Biochemist: A phenylalanine on one of the target's helices marks this site, and a nanobody sits over it. The target is a nucleotidyltransferase family protein from Desulfobacterales, possibly just one domain of it.

The target sequence is MREKNLSLDEVLNVLKERKSIFEKKFGISAIGVFGSFANGKSGPGSDVDVVVKMVKPDLFYMVHIKEELENDYQTKVDIIHYRDKMNAFLKKRIDSEAVYV

The starting nanobody is QVQLVESGGGLVQAGGSLRLSCAASGLTLPFYDMGWFRQAPGKEREFVAAIYWDGSARYADSVKGRFTISRDNSKNTQYLQMNSLKPEDTAVYYCAAVRYNPDDGDRLKTYWGQGTQVTVSS

The two are predicted to dock like this:
């Protein structure tokens, strides 16, 4: 079994490579990482917390992005649609931590 | 417990038709966006079609005009009518259901079926 040890730089590079296609196909306007990878607390097998801003919100677009990124990273991805009205603690965490590409 | 069960797959000649069904239990269809993905051998899983809680539908370009998604809320079942099938449509077809997780309102709750094989011979 191969150890999975993603770095923040590797996570960001995948997002950079995918960004233009995701904008065209899924209507995102921004994509970034937050959570354990963004705050330096990630370890082997950590979930990747991804935030997107969407021009045209669509849950199946979010599922598709999640599936593609899980394939790229070979670990679980949590995908969050950033909104004005969302959980206040999560919004504050994203506002302070997120690294957008 | 939530369960999605696909049926209706099989072997069909090119140009033929199949109707896939996805019966749901443990969830009530109008509260979810429902859809289909497919995966051919050696390829990534790809989006096929979705029917949203408001009844609107969306299709991948490769299936537009040939496939129709629908649902029957009284049977808690969604359907994918596949017409004018091509060998390129050969794949395992997966039913999916998604909504925002009611516990937090921000993360997704997604359910998948087991898949049903569709094989289109030339």
């Amino acid at each position: 079994m191969r150890e999975k040890n993603l770095s923040l730089d590797e996570v960001l590079n995948v997002l950079k490579e995918r960004k233009s296609i995701f904008e065209k196909k899924f209507g995102i306007s921004a994509i970034g990482v937050f959570g354990s990878f963004a705050n330096g607390k990630s370890g082997p097998g950590s979930d990747v917390d991804v935030v997107v801003k969407m021009v045209k919100p669509d849950l199946f677009y979010m599922v598709h992005i999640k599936e593609e990124l899980e394939n790229d990273y070979q670990t679980k991805v949590d995908i969050i649609h950033y909104r004005d009205k969302m959980n206040a603690f999560l919004k504050k965490r994203i506002d302070s931590e997120a690294v957008y590409v | 417990q939530v369960q999605l069960v696909e049926s209706g797959g099989g072997l069909v000649q090119a140009g033929g038709s199949l109707r896939l069904s996805c019966a749901a239990s443990g969830l009530t269809l109008p509260f979810y966006d429902m859809g289909w993905f497919r995966q051919a051998p050696g390829k990534e899983r790809e989006f096929v079609a979705a029917i949203y809680w408001d009844g609107s539908a969306r299709y991948a370009d490769s299936v537009k005009g040939r496939f129709t998604i629908s649902r029957d809320n009284s049977k808690n079942t969604q359907y994918l009518q596949m017409n004018s099938l091509k060998p390129e449509d050969t794949a395992v077809y997966y039913c999916a259901a998604v909504r925002y997780n009611p516990d937090d309102g921000d993360r997704l709750k997604t359910y998948w079926g087991q898949g049903t094989q569709v094989t289109v011979s030339s």

Numbering is sequential along each chain, with no antibody scheme. How do they meet?

Structural biologist: Every structure and binding effect here comes from calculation, with no measurement behind it. The target's Phe60 nestles among the binder's Asp33, Phe37, Phe47, Ala50, Ala96 and Val98. CDR2 meets target Asp58 and Tyr61, while CDR3 reaches from target Leu59 and Val63 to the strand bearing Ile79 and His81 and the loop bearing Arg83. We compare each candidate with the reference, the best design so far.

Biochemist: Tell me whether p.Leu29Ile improves the binder's affinity.

Structural biologist: Yes, predicted affinity improves, and this becomes the reference. Neither leucine nor isoleucine at this CDR1 position keeps steady contact with the target, so the contacts don't explain the gain.

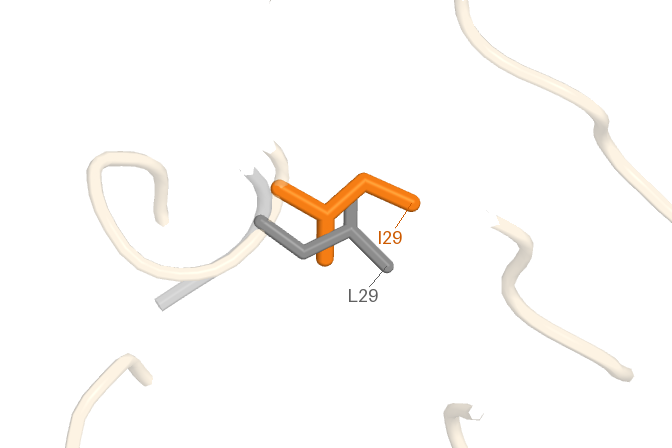
The binder's p.Leu29Ile, with the old side chain gray and the new one orange; target residues, blue in other close-ups, are too distant to appear. The close-ups each come from a single predicted structure, whose polar contacts are dashed; a bond that most other predictions lack is treated as absent in the text.

Biochemist: Is binding better after p.Tyr52Phe/p.Gly105Asp, or not?

Structural biologist: Not. It's predicted to be worse. In CDR2, phenylalanine still lies against target Asp58 but lacks the hydroxyl for tyrosine's hydrogen bond. In CDR3, Gly105's backbone hydrogen bond to target Arg83 disappears, and the aspartate only grazes that arginine despite their opposite charges. Either loss could be responsible.

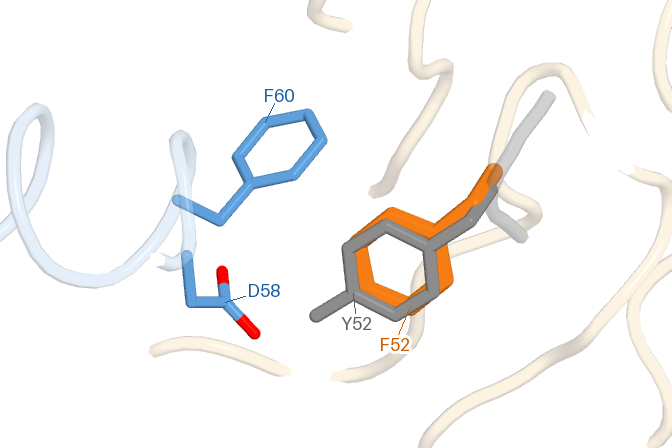
The binder's p.Tyr52Phe beside target Asp58 and Phe60.

Biochemist: Does p.Tyr100Phe make this a better binder?

Structural biologist: No, a far worse one in the prediction. Both rings pack against target Leu59 and Arg83. However, binder Gly105 loses its hydrogen bond to Arg83 and binder Asp106 leaves target Met86, although binder Leu108 gains some packing. Only a hydroxyl is removed, so I infer that it helps seat CDR3.

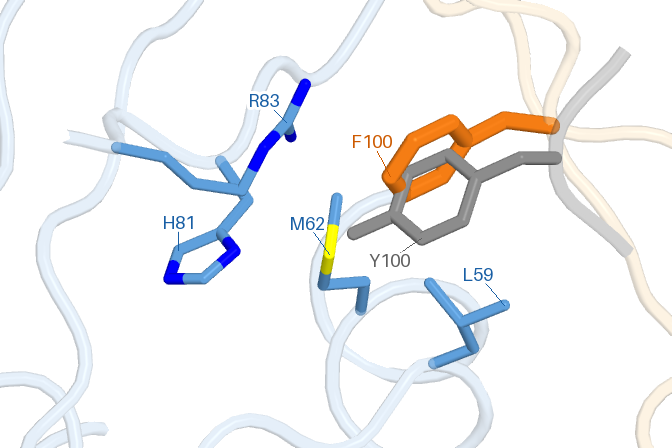
The binder's p.Tyr100Phe among target Leu59, Met62, His81 and Arg83.

Biochemist: Does the p.Gly35Trp/p.Asp106Ile candidate outperform the reference?

Structural biologist: No, it's predicted to underperform badly, with no reliable bound arrangement. Binder Gly35 just brushes target Phe60, where tryptophan may not fit. Isoleucine also cannot reproduce binder Asp106's salt bridge to target Arg83 or its side-chain hydrogen bonding near target Asn87. The effects can't be separated.

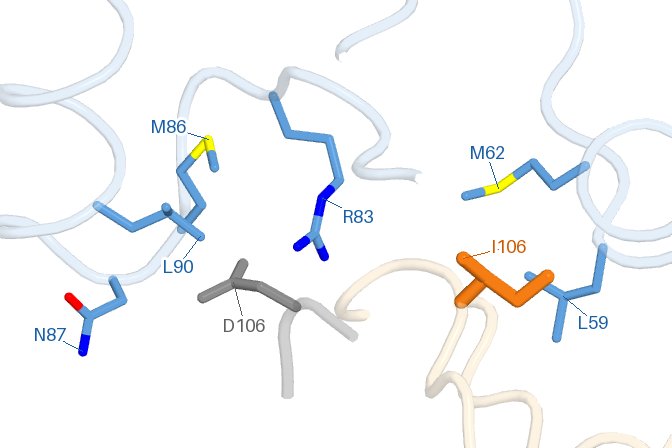
The binder's p.Asp106Ile, overlaid on the reference pose, near target Arg83, Met86, Asn87 and Leu90.

Biochemist: Suppose p.Arg99Ser/p.Leu108Val were present. Would this become a poorer binder?

Structural biologist: Yes, a much poorer one is expected, and its placement is uncertain. In the reference, binder Arg99 hardly reaches target Leu59, while binder Leu108 rests on target Met62. Valine may be too short there, or Arg99 may support the shape of CDR3.

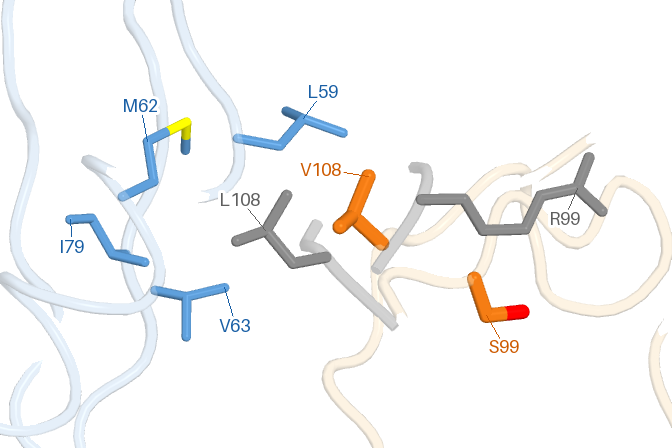
The binder's p.Arg99Ser/p.Leu108Val, overlaid on the reference pose, with target Leu59, Met62, Val63 and Ile79.

Biochemist: Does binding survive p.Asp33Asn/p.Tyr100Asn intact?

Structural biologist: No, modelled binding weakens. Binder residue 33 packs against target Phe60 either way. Asn100, though, only skims target Leu59 and Arg83, where tyrosine packed, and binder Gly105 again loses its hydrogen bond. Some packing is gained and lost elsewhere. I suspect the missing ring, though neither substitution is isolated.

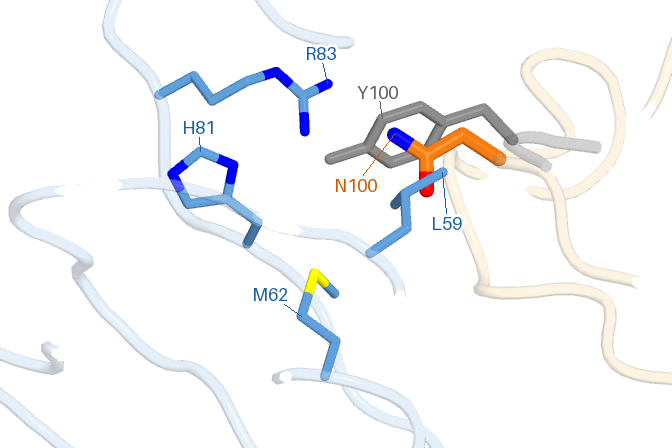
The binder's p.Tyr100Asn with target Leu59, Met62, His81 and Arg83.

Biochemist: Tell me whether p.Tyr100Trp/p.Arg107Lys improves affinity.

Structural biologist: No, predicted affinity drops sharply, and no dependable complex emerges. Tryptophan may crowd tyrosine's place by target Leu59 and Arg83. Binder Arg107 forms salt bridges with target Asp49 and Asp78 and lies on Ile80; lysine keeps the charge but lacks the broad guanidinium group. Either change could matter.

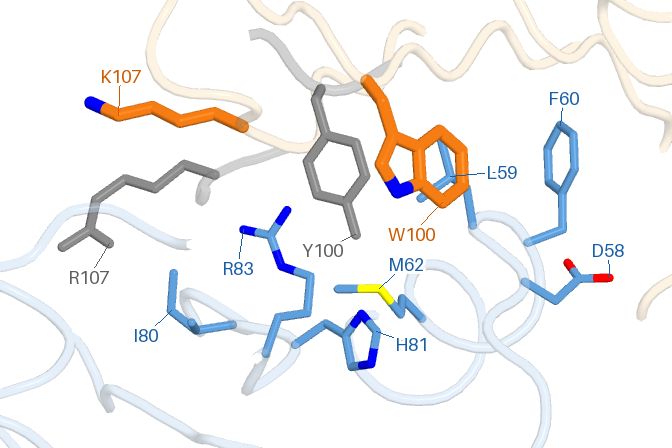
The binder's p.Tyr100Trp/p.Arg107Lys, overlaid on the reference pose, near target Leu59, Ile80, His81 and Arg83.

Biochemist: Is binding better after p.Arg58Lys, or not?

Structural biologist: Not. The prediction is worse. Like arginine, this CDR2 lysine forms a salt bridge with target Asp58 and packs against target Tyr61, so the contacts don't account for the drop. Perhaps arginine's flat end suits the aromatic ring better.

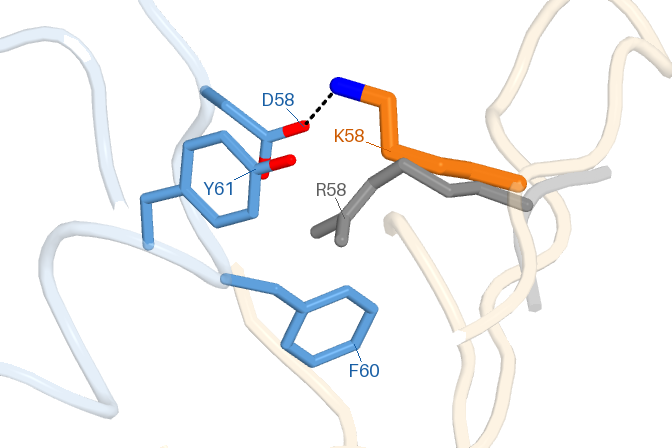
The binder's p.Arg58Lys beside target Asp58, Phe60 and Tyr61.

Biochemist: Does p.Ala96Leu/p.Asp106Asn make this a better binder?

Structural biologist: No, a worse one, as computed. Binder Leu96 keeps alanine's contact with target Phe60 and adds Val63. Binder Asn106 stays on target Met86 and Leu90, but trades the Arg83 salt bridge and Asn87 hydrogen bond for hydrogen bonds to the backbone of target His81. Leucine may crowd the pocket, but that isn't isolated. New contacts evidently don't guarantee a gain.

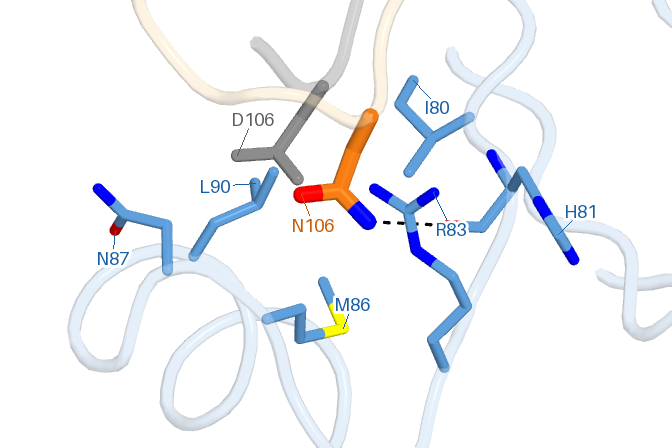
The binder's p.Asp106Asn among target His81, Arg83, Met86, Asn87 and Leu90.

Biochemist: Does p.Pro30Ser/p.Asp106Gly outperform the reference?

Structural biologist: Yes, it's predicted to outperform, and both substitutions carry forward. Binder residue 30 has no lasting target contact either way. Gly106 gives up aspartate's contacts and bonds backbone to backbone with target His81. Binder Tyr100 now packs on His81, and binder Asp104 takes over at target Asn87 and Leu90, while binder Ala96 leaves Phe60. Glycine plausibly lets CDR3 settle differently, though Ser30 may contribute.

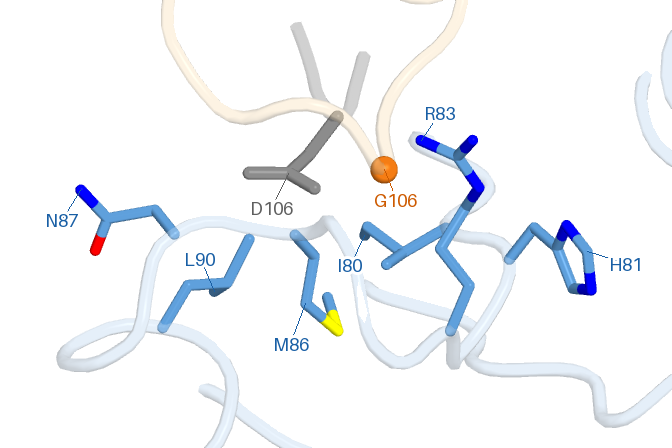
The binder's p.Asp106Gly with target His81, Arg83, Met86, Asn87 and Leu90.

Biochemist: Suppose p.Asp103Val were present. Would this become a poorer binder?

Structural biologist: Yes, far poorer in the model. Both side chains make only glancing contact with target Asn87, so the interface offers no explanation. Aspartate often stabilizes turns, and branched, hydrophobic valine may suit this part of CDR3 poorly.

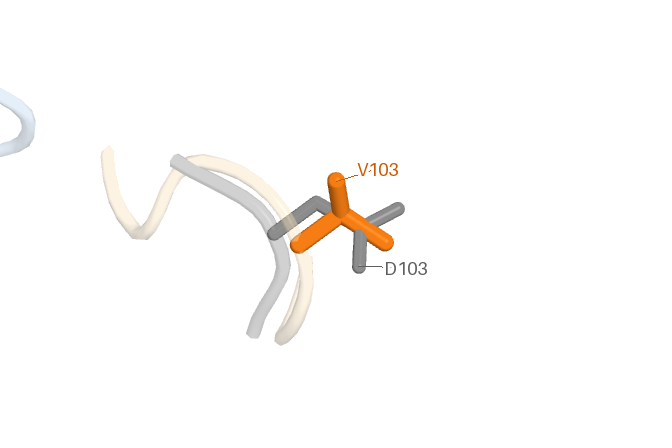
The binder's p.Asp103Val, with no target residue near enough to draw.

Biochemist: Does binding survive p.Tyr100Met/p.Leu108Val intact?

Structural biologist: No, it's predicted to weaken greatly. In this reference, binder Tyr100 packs against target Leu59, His81 and Arg83 and hydrogen-bonds to His81; methionine keeps only Arg83. Binder Val108 holds target Met62 and Ile79 but loses Leu59 and Val63. The backbone bonds of binder Asp104 and Gly106 also go, suggesting that the substitutions together loosen the loop.

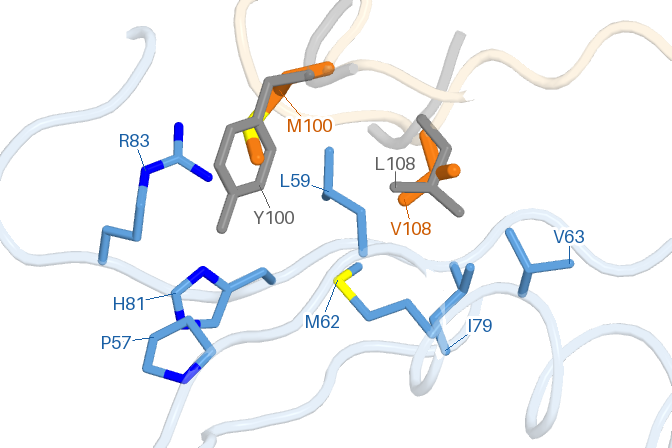
The binder's p.Tyr100Met/p.Leu108Val among target Leu59, Met62, Val63, Ile79, His81 and Arg83.

Biochemist: Tell me whether p.Gly106Ser improves affinity.

Structural biologist: No, computed affinity drops. Serine hydrogen-bonds to target Arg83, and binder Glu44 gains a salt bridge with target Arg18. But the backbone bonds to target His81 and Asn87 vanish, along with some packing by binder Tyr100 and Leu108. This single change supports the idea that glycine favors the loop's new arrangement.

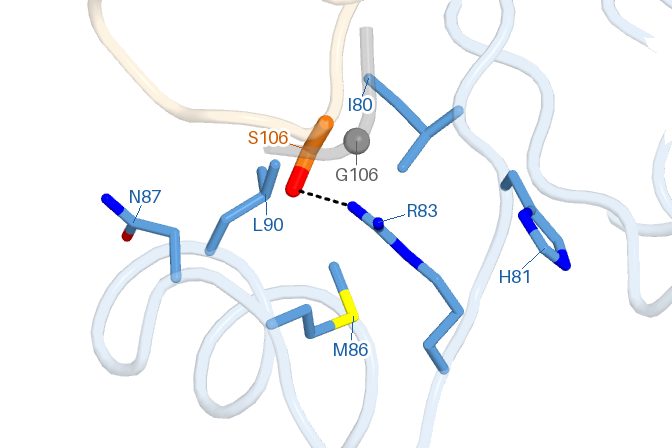
The binder's p.Gly106Ser near target His81, Arg83, Met86 and Asn87.

Biochemist: Is binding better after p.Tyr52Val/p.Gly105Pro, or not?

Structural biologist: Not. It's expected to be much worse. Binder Val52 loses both the packing and the hydrogen bond with target Asp58. Proline, which restricts the backbone and has no amide hydrogen, loses Gly105's bond to target Arg83, and neighboring binder Asp104 releases target Asn87 and Leu90. Both loops suffer, so I can't apportion the loss.

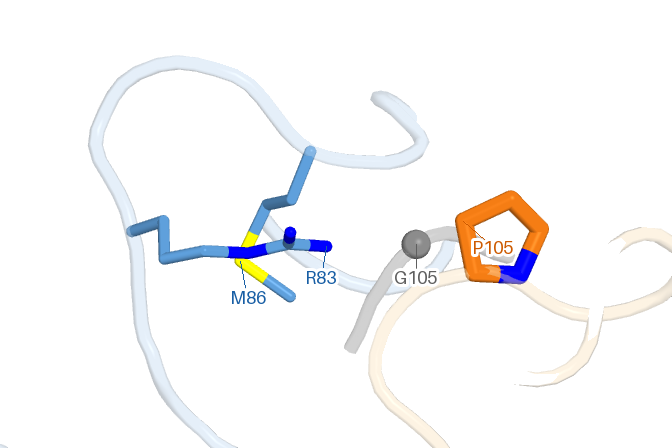
The binder's p.Gly105Pro beside target Arg83 and Met86.

Biochemist: Does p.Trp53Ala/p.Leu108Ile make this a better binder?

Structural biologist: Yes, the prediction says it does, and it becomes the reference. Binder residue 53, in CDR2, has no steady target contact before or after. Binder Ile108 keeps target Met62, Val63 and Ile79 but lets go of Leu59. Its shape may suit that hydrophobic patch, but no new contact explains the gain, and Ala53 could be responsible.

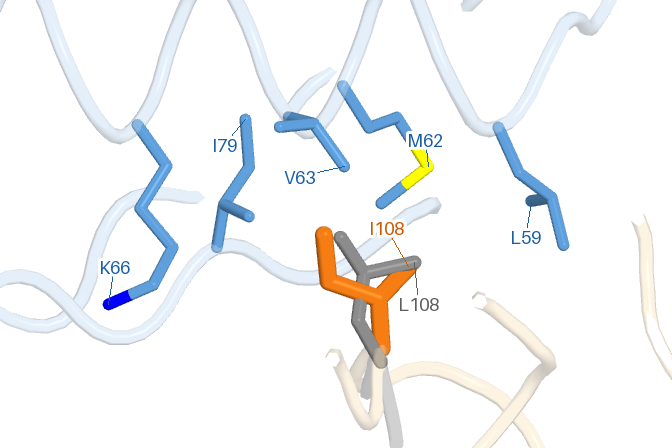
The binder's p.Leu108Ile among target Leu59, Met62, Val63 and Ile79.

Biochemist: Does p.Gly35Asp/p.Arg107Asn outperform the reference?

Structural biologist: No, it falls far short in the prediction, without a trustworthy pose. Aspartate at binder position 35 would put a charge beside target Phe60. Asparagine, short and neutral, cannot replace binder Arg107's salt bridge to target Asp49 and may not reach Ile80. Either could be costly.

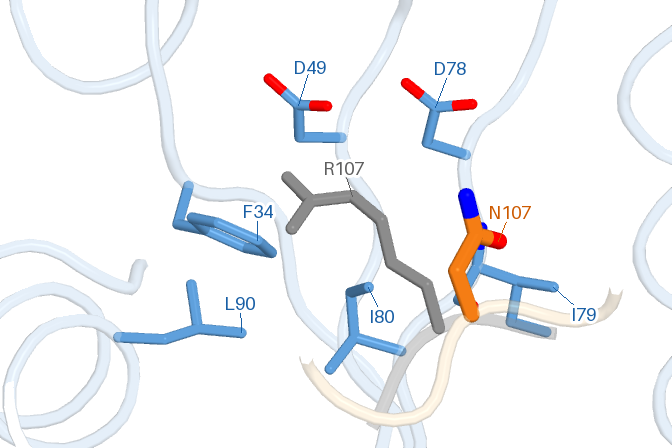
The binder's p.Arg107Asn with target Asp49, Asp78, Ile79 and Ile80.

Biochemist: Suppose p.Gly35Lys/p.Arg107Asp were present. Would this become a poorer binder?

Structural biologist: Yes, far poorer by prediction, again with no clear docking. Lysine brings bulk and charge to where glycine grazes target Phe60, and binder Asp107 would face the acidic target Asp49 that arginine paired with. Repulsion is plausible, but so is crowding at position 35.

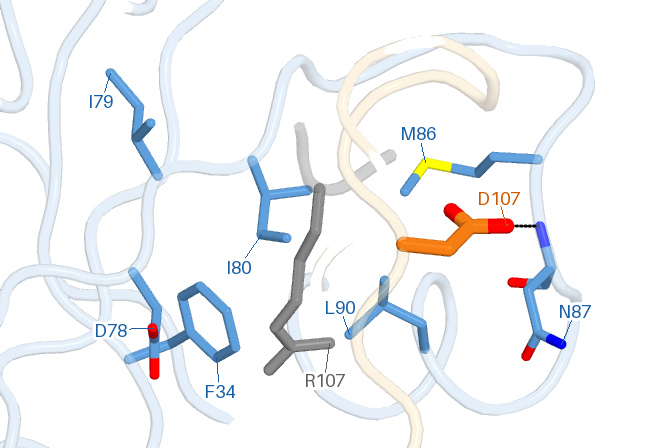
The binder's p.Arg107Asp near target Phe34, Asp78, Ile80 and Leu90.

Biochemist: Does binding survive p.Gly106Leu/p.Ile108Arg intact?

Structural biologist: No, predicted binding weakens severely, and the complex can't be placed with confidence. Leucine adds bulk where binder Gly106 approaches the backbone of target His81. Arginine puts a charge where binder Ile108 meets hydrophobic target Met62, Val63 and Ile79. Both look unfavorable, though neither is isolated.

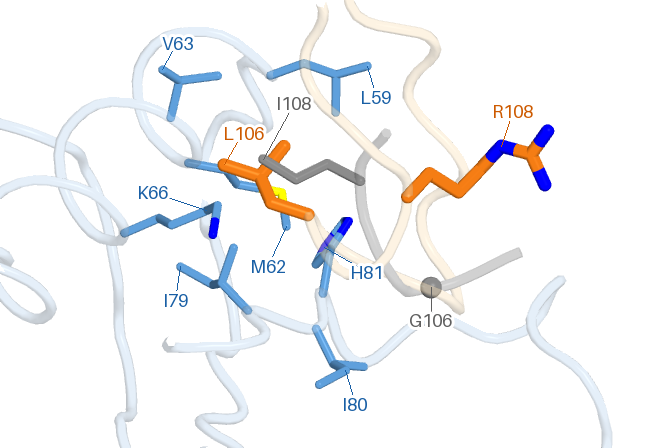
The binder's p.Gly106Leu/p.Ile108Arg, overlaid on the reference pose, with target Met62, Val63, Ile79 and His81.

Biochemist: Which design is best overall?

Structural biologist: The one carrying p.Leu29Ile/p.Pro30Ser/p.Trp53Ala/p.Asp106Gly/p.Leu108Ile. It's predicted to bind far better than the starting nanobody, with a confidently modelled interface.

Its sequence is QVQLVESGGGLVQAGGSLRLSCAASGLTISFYDMGWFRQAPGKEREFVAAIYADGSARYADSVKGRFTISRDNSKNTQYLQMNSLKPEDTAVYYCAAVRYNPDDGGRIKTYWGQGTQVTVSS

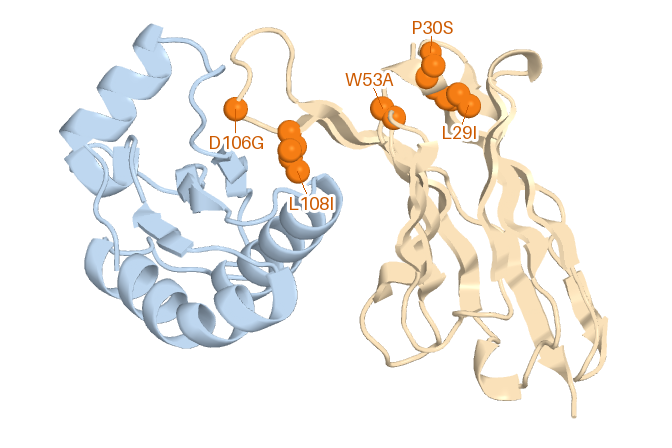
The final complex, with the target pale blue, the binder pale orange and the side chains that differ from the start as orange spheres.

Biochemist: What does this target want from a binder?

Structural biologist: The predictions favor a largely hydrophobic cradle for target Phe60 and Val63, built from binder Phe37, Phe47, Ala50, Val98 and Trp112, with glycine left at 35. At its edge they favor binder Tyr52 and Arg58 against target Asp58, with arginine preferred to lysine.

In CDR3 they favor tyrosine at 100, hydroxyl included, against target Leu59, His81 and Arg83. Glycines at 105 and 106 and aspartate at 104 provide backbone bonds to target Arg83, His81 and Asn87. Binder Arg107 pairs with target Asp49, and binder Ile108 covers target Met62, Val63 and Ile79.

They disfavor valine at binder 103, bulk or charge at 35, replacing Arg107, and a shorter or charged side chain at 108. Apart from 103, those warnings rest on paired substitutions, so the favored design conserves these positions with less certainty about what each contributes.